Side-chain replacements in a minibinder for a MaoC/PaaZ domain protein

The starting design is an 84-residue minibinder modelled against a MaoC/PaaZ C-terminal domain-containing protein from Fredinandcohnia.

Target: MQWSEFEIDQELKPLVKPPIEKVHLVQYAGASGDFNLIHTDEETAKNAGLPGVIAHGMLSVGYIGQLLTNLAGNKGFVSNLNVRFTGMVFPGDVVTCRAKVVAKDEVNRTVVFKISSETPEKQVITGDATITFYHE

Starting design: DEDAEALDFNLEGGGGGKFRMRFTREQFKKFLAALDFSDDDDLEAILFGALFKEFFEDDDEDDEEMERKFEKVKRRFDRFLKNQ

In silico complex, binder last:
Amino acid sequence: MQWSEFEIDQELKPLVKPPIEKVHLVQYAGASGDFNLIHTDEETAKNAGLPGVIAHGMLSVGYIGQLLTNLAGNKGFVSNLNVRFTGMVFPGDVVTCRAKVVAKDEVNRTVVFKISSETPEKQVITGDATITFYHE
Amino acid sequence: DEDAEALDFNLEGGGGGKFRMRFTREQFKKFLAALDFSDDDDLEAILFGALFKEFFEDDDEDDEEMERKFEKVKRRFDRFLKNQ
């Protein structure tokens, strides 16, 4: 989308991911180098007080990355991202990522979004992101 | 629950359950050029997450450090491809 197409308070089309599978958690561990066993070993997760293994928090930020890059297209780039983790994701959960326009700056050609991700039961990520747009 | 991220955060090994990142145009273009999985949305998301994690741990960095981190994640990611 172009800078001029965003409106304050606009809610963008959400990104809905397929249910998370344990194989995705193993793949993320490999790609990221984060081999904390709470993500891949059920006994370790249960001994830590969890009901089972959990997804890496940064995998959910990867989904936010997909949403923002799709919004920017070839017209801009993600220039800033701030997130806070508010919940855990378990295998089988469907993560939905959302963005709402909260500010625009014509001089710097930025759009600021309030962003979130959620499962049907809870919010997982909240935060904000900025896309800086190229000149049209 | 306002402190839900504190529980997840302790298990992620971080100190606040928060992170921030900044990119220049050129840095983000290099980052996107490394994403050669346009036909596999799940692997793309995994790569985004891994790259963001690598960049999250530092403030603004010079171009040399950015290239090093980029190559590190790319090597891990290429190992994925070779195992298909």
């Amino acid at each position: 989308m172009q800078w001029s197409e965003f409106e304050i308070d606009q809610e963008l089309k959400p990104l809905v991911k397929p249910p998370i599978e344990k194989v995705h958690l193993v793949q993320y561990a490999g790609a990221s180098g984060d081999f904390n066993l709470i993500h891949t070993d059920e006994e370790t997760a249960k001994n830590a007080g969890l009901p089972g293994v959990i997804a890496h928090g940064m995998l959910s930020v990867g989904y936010i990355g997909q949403l923002l890059t799709n919004l920017a297209g070839n017209k801009g780039f993600v220039s800033n991202l701030n997130v806070r983790f508010t919940g855990m994701v378990f295998p089988g959960d469907v993560v939905t990522c959302r963005a709402k326009v909260v500010a625009k700056d014509e001089v710097n050609r930025t759009v600021v979004f309030k962003i979130s991700s959620e499962t049907p039961e809870k919010q997982v990520i909240t935060g904000d992101a900025t896309i800086t747009f190229y000149h049209e | 629950d306002e402190d839900a991220e504190a529980l997840d955060f302790n298990l992620e090994g971080g100190g606040g359950g928060k992170f921030r990142m900044r990119f220049t145009r050129e840095q983000f273009k290099k980052f996107l050029a490394a994403l050669d999985f346009s036909d596999d949305d799940d692997l793309e998301a995994i790569l985004f997450g891994a790259l963001f994690k690598e960049f999250f741990e530092d403030d603004d960095e010079d171009d040399e450090e950015m290239e090093r981190k980029f190559e590190k994640v790319k090597r891990r990611f290429d190992r994925f491809l070779k195992n298909q």

The binder's strand pairs with the target's through backbone hydrogen bonds at target Ser79, Leu81 and Val83. Its third helix lies across the target's helices, its second meets target Phe77, and its fourth reaches target Ala31 and Ser32. All structures and outcomes here are computed predictions, unverified by measurement.

Each variant is built on and compared with the baseline, the best design so far. Residues belong to the binder unless marked as the target's.

Are E12Y, R25F and F48Q predicted to improve binding? Glu12 touches target His56 near the like-charged target Asp34, Arg25 meets target Phe77 and Tyr134, and Phe48 covers target Gly62, Gly65, Gln66 and Thr69.

Result: No, they are roughly neutral, and the baseline stays. Tyr12 hydrogen-bonds to the backbone of target Gly87 and Val89, Gln48 bonds to target Gln66 and Thr69, and Phe25 keeps target Phe77. Lost strand pairing at target Leu81 and Val83 may offset the gains.

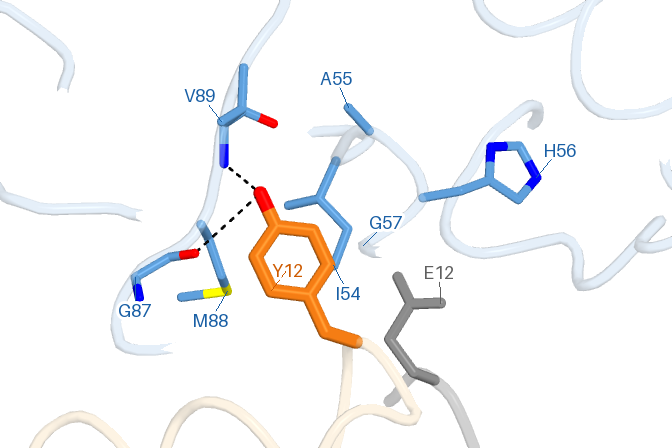
E12Y beside target His56, Gly87 and Val89, with the old side chain gray, the new one orange and target residues blue. Dashes in these pictures mark polar contacts in a single prediction; some don't hold up in repeat predictions, and the text doesn't count them.

Is predicted binding preserved with E5R and I46H? Glu5 grazes target Thr86, while Ile46, in the third helix, nestles against target His24, Gln27, Tyr28 and Leu59.

Result: No, it is greatly reduced, and the model cannot place the binder reliably. A polar ring may fit poorly where isoleucine sat, though the charge reversal could also contribute.

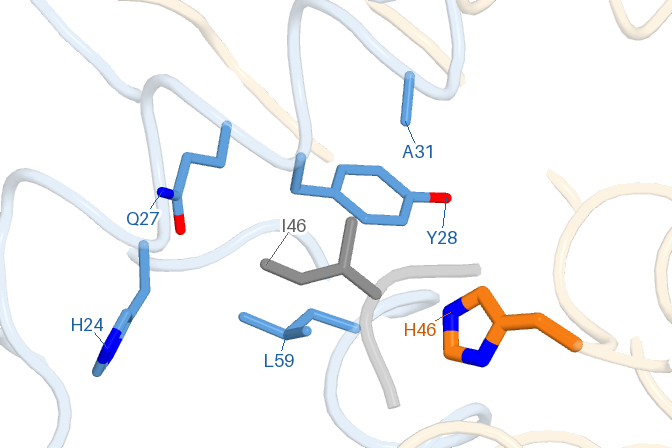
I46H overlaid on the earlier pose, near target His24, Gln27, Tyr28 and Leu59.

Would G15P and R25P make the binder better? Gly15, in the loop before the strand, has no lasting target contact. Arg25 lies against target Phe77 and Tyr134.

Result: Probably, yes, and this variant becomes the baseline. Pro15 rests on target Thr86, Gly87 and Met88, Pro25 retains target Phe77, and Gly16 gains backbone pairing with target Phe85. Proline may steady the glycine-rich loop, although either replacement could be responsible.

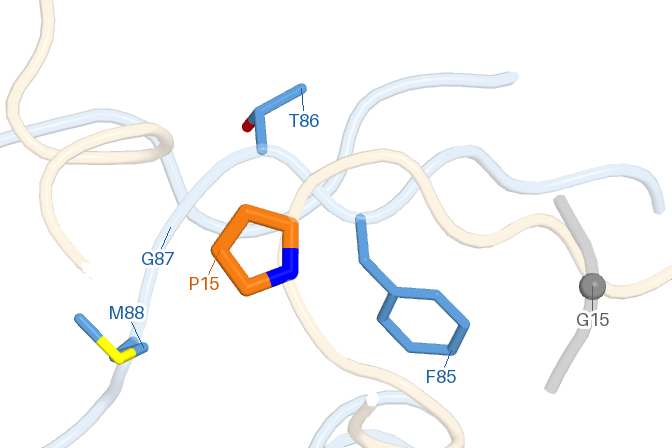
G15P near target Thr86, Gly87 and Met88, with the old binder overlaid on the new pose.

Indicate whether L32M and E54L raise, lower or preserve predicted binding. Leu32, in the second helix, touches target Thr69. Glu54 makes no consistent target contact.

Result: They lower it. Met32 still meets target Thr69 and Leu54 remains unengaged, but Phe52, Lys53 and Phe77 lose hold of target Leu81, Met58 and Ala31, respectively. The cost may be indirect, through altered helix packing.

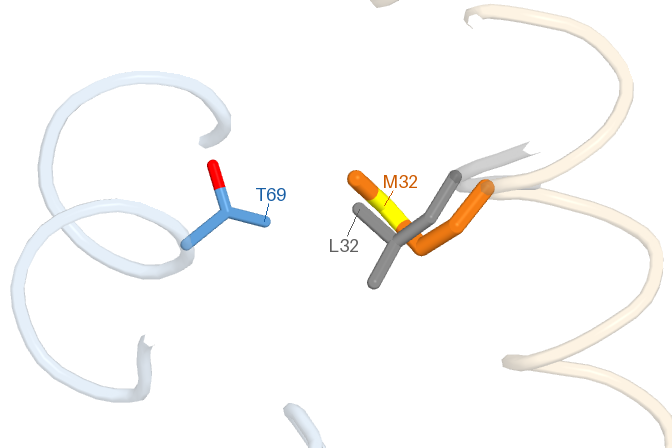
L32M beside target Thr69.

Do A4H, R22Y and E44S improve predicted binding? Ala4 has no regular target contact, Arg22 brushes target Ser79 and Asn80, and Glu44 hydrogen-bonds to target Gln66.

Result: No, they make it worse. Tyr22 leans on target Asn80 and His4 adds no contact, while Phe80 leaves target Gln27. Ser44 seems too short to keep the bond to target Gln66, a possible source of the decline.

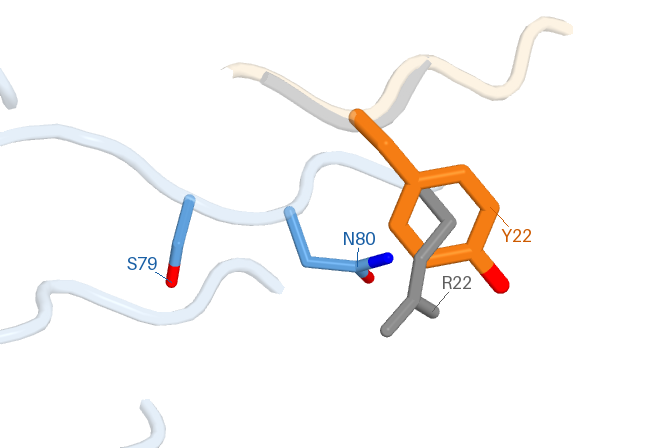
R22Y beside target Ser79 and Asn80.

Is predicted binding preserved with G17S, F28Y and F52M? Gly17 pairs with the backbone of target Phe85, Phe28 touches target Phe77 and Val78, and Phe52 meets target Val61, Gly65 and Leu81.

Result: It is preserved and improved, giving a new baseline. Ser17 keeps the pairing, Tyr28 additionally reaches target Thr69, and Met52 retains only target Val61. Serine's greater strand preference and tyrosine's longer reach may both help.

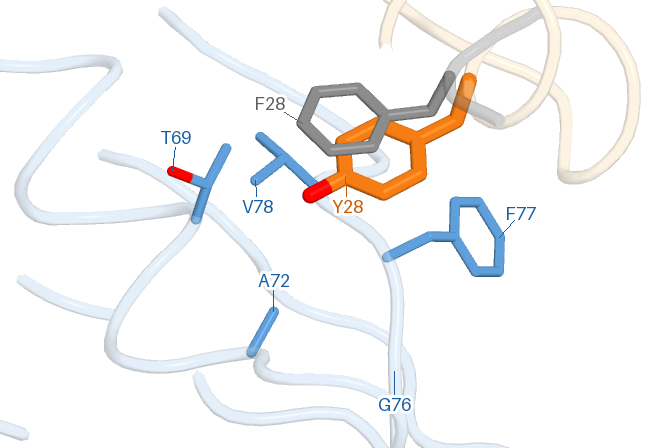
F28Y among target Thr69, Phe77 and Val78.

Would F9Y and F19H make the binder better? Phe9, in the first helix, touches target Ala48. Phe19 extends from the strand onto target Met58, Val61 and Phe85.

Result: Probably not; it looks worse. Tyr9 gives up target Ala48 for glancing contacts. His19 keeps its backbone pairing and target Phe85 but loses target Met58 and Val61, suggesting that a smaller, polar ring serves this hydrophobic patch poorly.

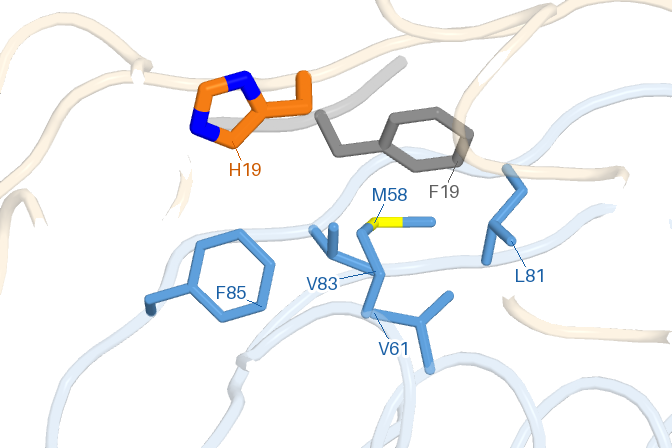
F19H near target Met58, Val61 and Phe85.

Indicate whether E12D, A50N and E54V raise, lower or preserve predicted binding. Glu12 sits near target Asp34, Ala50 fits against target Ala31 and Ser32, and Glu54 lacks a stable target contact.

Result: They lower it sharply. Asp12 hydrogen-bonds to target His39 and Gly57, Asn50 bonds to target Ser32, and Val54 stays unengaged. However, Asp42 loses its salt bridge to target Lys17, and Ile46 leaves target His24. Asparagine may crowd the site, and both it and valine are weak helix formers.

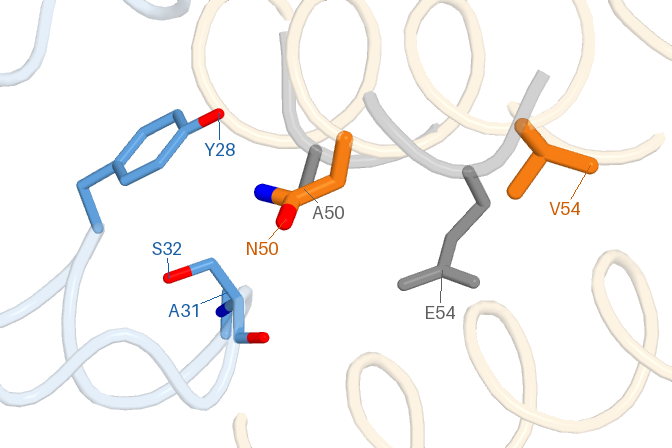
The A50N and E54V variant, with target Tyr28, Ala31 and Ser32.

Are G14P and D42E predicted to improve binding? Gly14 skims target Phe85. Asp42, in the third helix, forms a salt bridge with target Lys17 and touches target His24.

Result: No, they make it worse, even though Glu42 keeps both contacts and hydrogen-bonds to target Tyr63. Pro14 has no lasting contact, and Leu7, Leu11 and Pro15 all lose packing, so proline here may distort the loop.

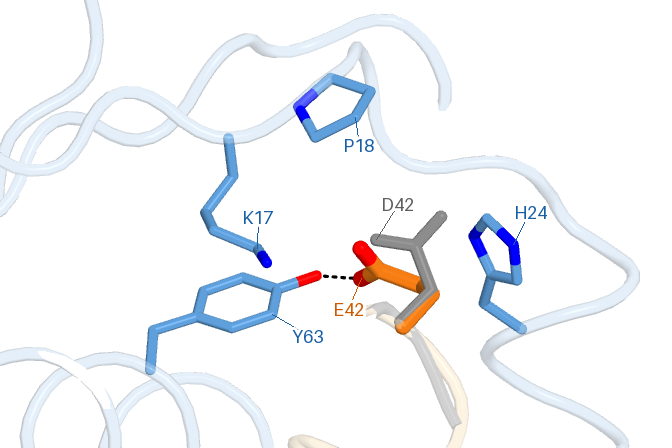
D42E near target Lys17, His24 and Tyr63.

Is predicted binding preserved with F23Y and D42G? Phe23 touches target Val78 and pairs with the backbone of target Ser79. Asp42 supplies the salt bridge to target Lys17.

Result: No, it is much reduced, and no dependable bound arrangement emerges. Glycine removes the charge and may loosen the helix, but the added tyrosine hydroxyl cannot be ruled out.

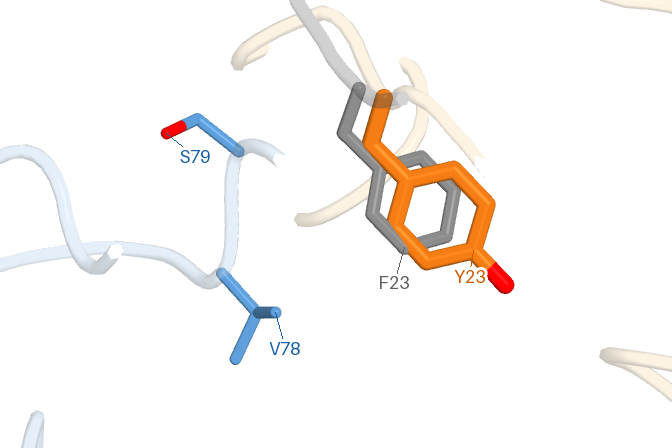
F23Y beside target Val78 and Ser79.

Would F19L and R76T make the binder better? Phe19 contacts target Met58, Val61 and Phe85. Arg76, in the fourth helix, lies along target Ala31, Ser32 and Gly33 and hydrogen-bonds to the backbone of the first two.

Result: Probably not; it looks worse. Leu19 meets target Met58 and Val83 but misses target Val61 and Phe85, while Thr76 only grazes target Gly30. Both side chains seem to lack the necessary reach.

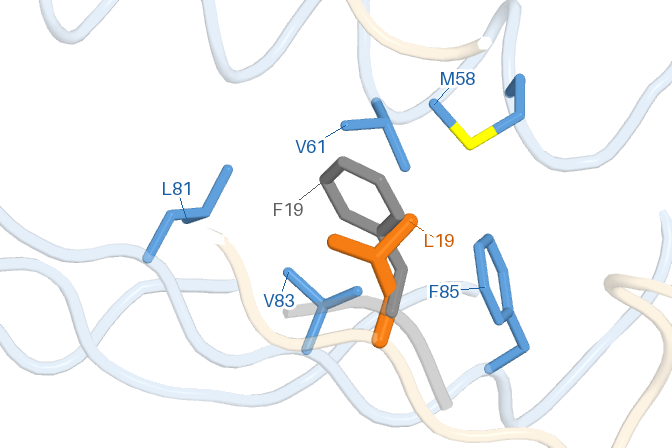
F19L among target Met58, Val61, Val83 and Phe85.

Indicate whether P25I and F48L raise, lower or preserve predicted binding. Pro25 rests against target Phe77, and Phe48 against target Gly65, Gln66 and Thr69.

Result: They lower it. The binder shifts, Ile25 trades target Phe77 for target Thr69, and Leu48 keeps only target Gly65 and Gln66. The repositioning may matter more than either local contact.

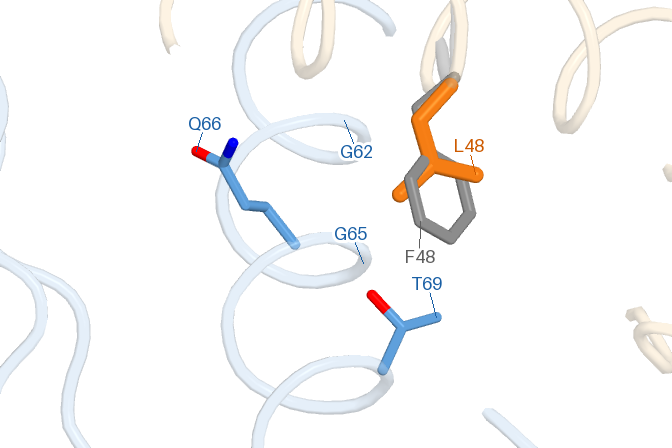
F48L near target Gly65, Gln66 and Thr69.

Do Y28M and R76D improve predicted binding? Tyr28 spans target Thr69, Phe77 and Val78, while Arg76 bonds to the backbone of target Ala31 and Ser32.

Result: No, they make it far worse. Met28 holds only target Phe77, and Asp76 scarcely reaches target Gly30. Aspartate is short and cannot donate hydrogen bonds to backbone carbonyls as arginine can, which probably compounds the lost aromatic packing.

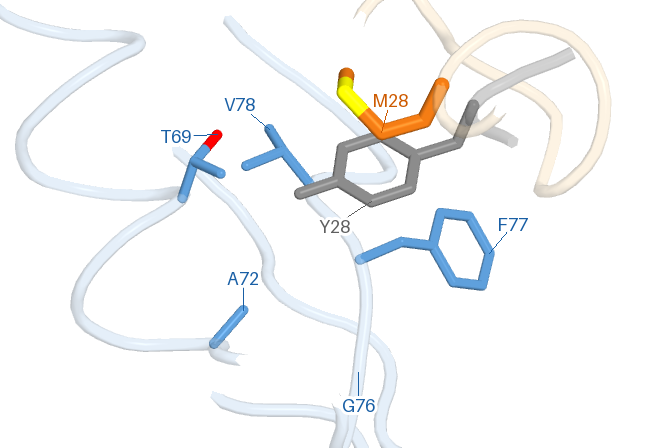
Y28M near target Thr69, Phe77 and Val78.

Is predicted binding preserved with P25Y, Y28M and R76Q? Pro25 touches target Phe77, Tyr28 covers target Thr69, Phe77 and Val78, and Arg76 bonds to target Ala31 and Ser32.

Result: No, it is reduced. Tyr25 adds target Tyr134, Met28 loses target Thr69, and Gln76 bonds only to target Ala31. Glutamine may partly substitute for arginine, consistent with a milder decline than with aspartate, though position 25 also differs.

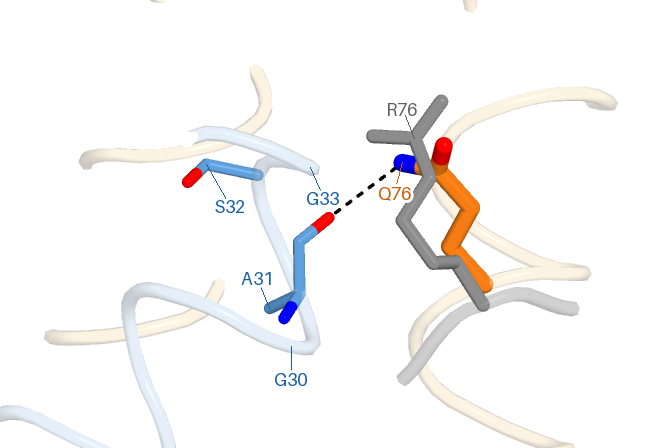
R76Q beside target Ala31, Ser32 and Gly33.

Would L43N, E44R and I46E, all in the third helix, make the binder better? Leu43 brushes target Gln27, Glu44 bonds to target Gln66, and Ile46 contacts target His24, Gln27 and Tyr28.

Result: Probably not; it looks worse. Asn43 remains peripheral, Arg44 disengages, and Asp41 and Phe48 also lose target Gln66. Glu46 hydrogen-bonds to target Gln27, but placing a charge against target Tyr28 and Leu59 may be costly.

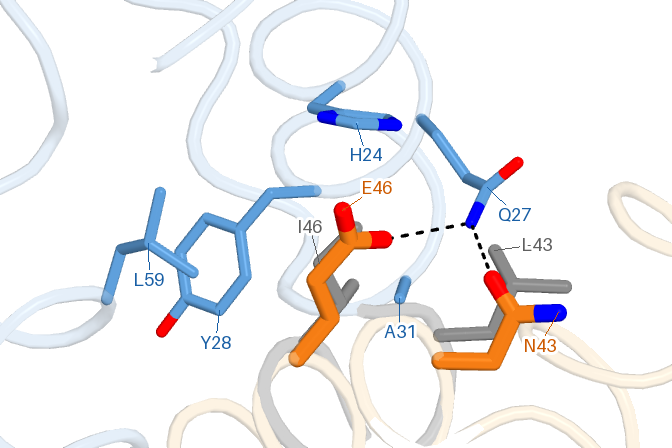
I46E and L43N near target His24, Gln27, Tyr28 and Leu59.

Indicate whether G13D and F23L raise, lower or preserve predicted binding. Gly13, in the loop, lightly touches target Gly57 and Phe85. Phe23 meets target Val78 and pairs with target Ser79.

Result: They raise it, and both enter the baseline. Asp13 hydrogen-bonds to the backbone of target Gly57 and Met58, while Leu23 keeps the strand pairing without touching target Val78. The carboxylate plausibly anchors the loop on backbone amides, despite the nearby target Asp34.

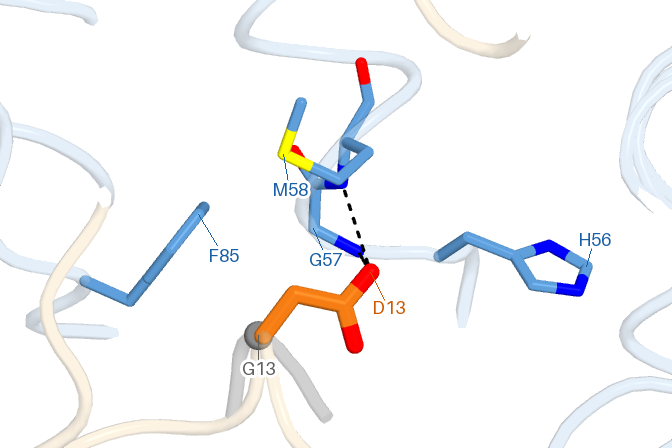
G13D beside target Gly57, Met58 and Phe85.

Are D1N and P15Y predicted to improve binding? Asp1 has no persistent target contact, and Pro15 sits against target Gly87 and Met88.

Result: No, they make it worse. Asn1 stays unengaged, Tyr15 only skims target Arg84 and Phe85, and Phe9 and Leu11 lose target Ile38. This fits the idea that proline holds the loop in a useful shape.

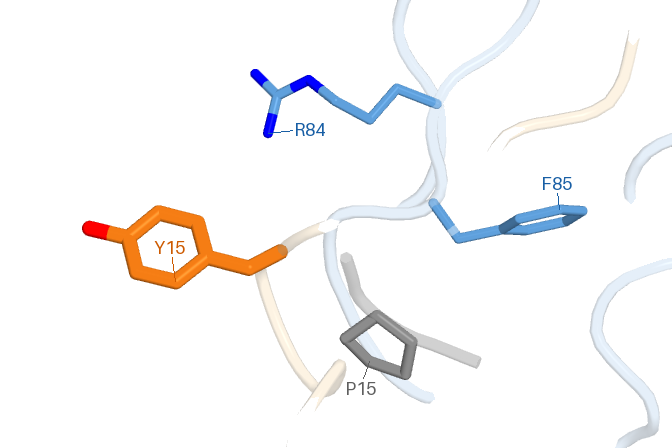
P15Y near target Arg84 and Phe85, with the old binder overlaid on the new pose.

Is predicted binding preserved with E12Q, F48T and L81I? Neither Glu12 nor Leu81 consistently touches the target. Phe48 lies over target Gly62, Gly65, Gln66 and Thr69.

Result: It is preserved and improved, and this variant becomes the baseline. Gln12 grazes target Phe85, Thr48 keeps target Gly62 and Gly65, and Ile81 reaches target Gln27. Met52 and Lys53 gain target Gly65 and Met58, respectively, so the helix may settle more snugly, though no single replacement can be credited.

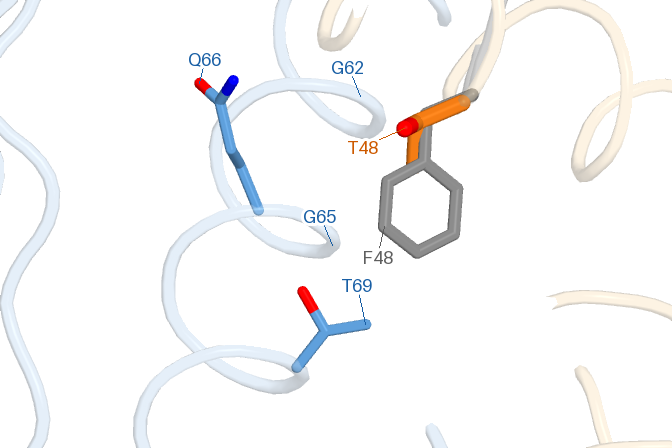
F48T near target Gly62, Gly65, Gln66 and Thr69.

Would R22L and K53I make the binder better? Arg22 lightly contacts target Ser79 and Asn80, and Lys53 lies against target Ser32 and Met58.

Result: Probably not; it looks worse. Leu22 touches target Asn80 and Ile53 adds target Tyr28, while Lys18 loses target Arg84. These contacts do not clearly explain the decline.

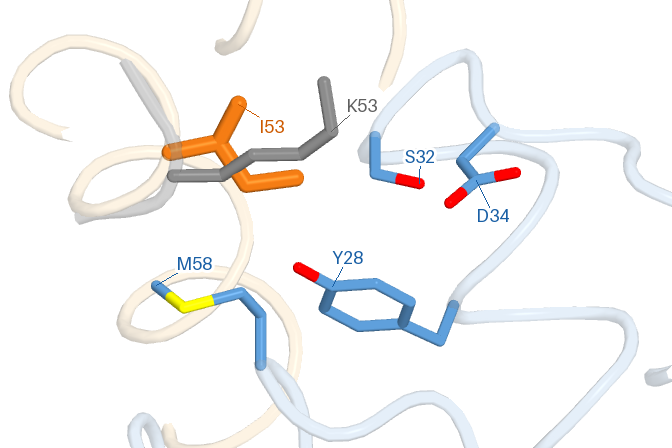
K53I among target Tyr28, Ser32, Asp34 and Met58.

The best design carries E12Q, G13D, G15P, G17S, F23L, R25P, F28Y, F48T, F52M and L81I. It is predicted to bind far better than the start, with a confidently modelled interface.

Final design: DEDAEALDFNLQDGPGSKFRMRLTPEQYKKFLAALDFSDDDDLEAILTGALMKEFFEDDDEDDEEMERKFEKVKRRFDRFIKNQ

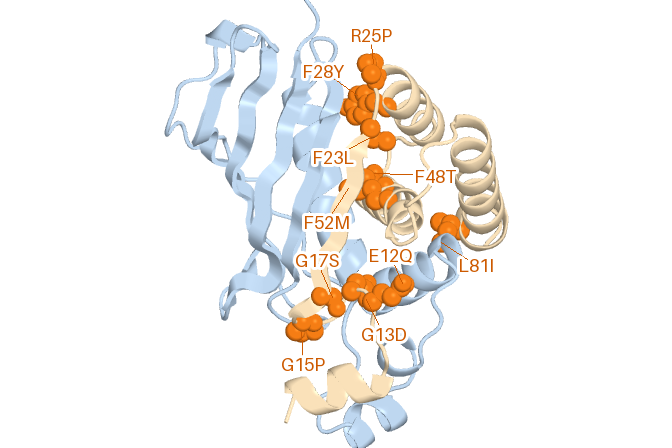
The final complex, with the target pale blue, the binder pale orange and side chains that differ from the start as orange spheres.

Because replacements come in groups, each position's preference is an inference. The predictions favor a strand paired along target Ser79 to Phe85, with Phe19 filling the hydrophobic patch at target Met58 and Val61. Before it, they favor a loop anchored by Asp13 and shaped by Pro15. After it, Pro25 and aromatic Tyr28 suit target Phe77.

In the third helix, they favor acidic Asp42 at target Lys17, Glu44 at target Gln66, hydrophobic Ile46 against target Tyr28, and small Ala50 at target Ala31 and Ser32. Position 48 needs no ring, since threonine fits over target Gly62 and Gly65. In the fourth helix, Arg76 provides a long hydrogen-bond donor for the target backbone.

The predictions argue against smaller side chains at 19, 28 or 76, polar ones at 46, proline at 14, and swapping Arg22 or Glu54 for hydrophobic residues. They also disfavor gaining a local contact at the expense of the existing loop and helix packing.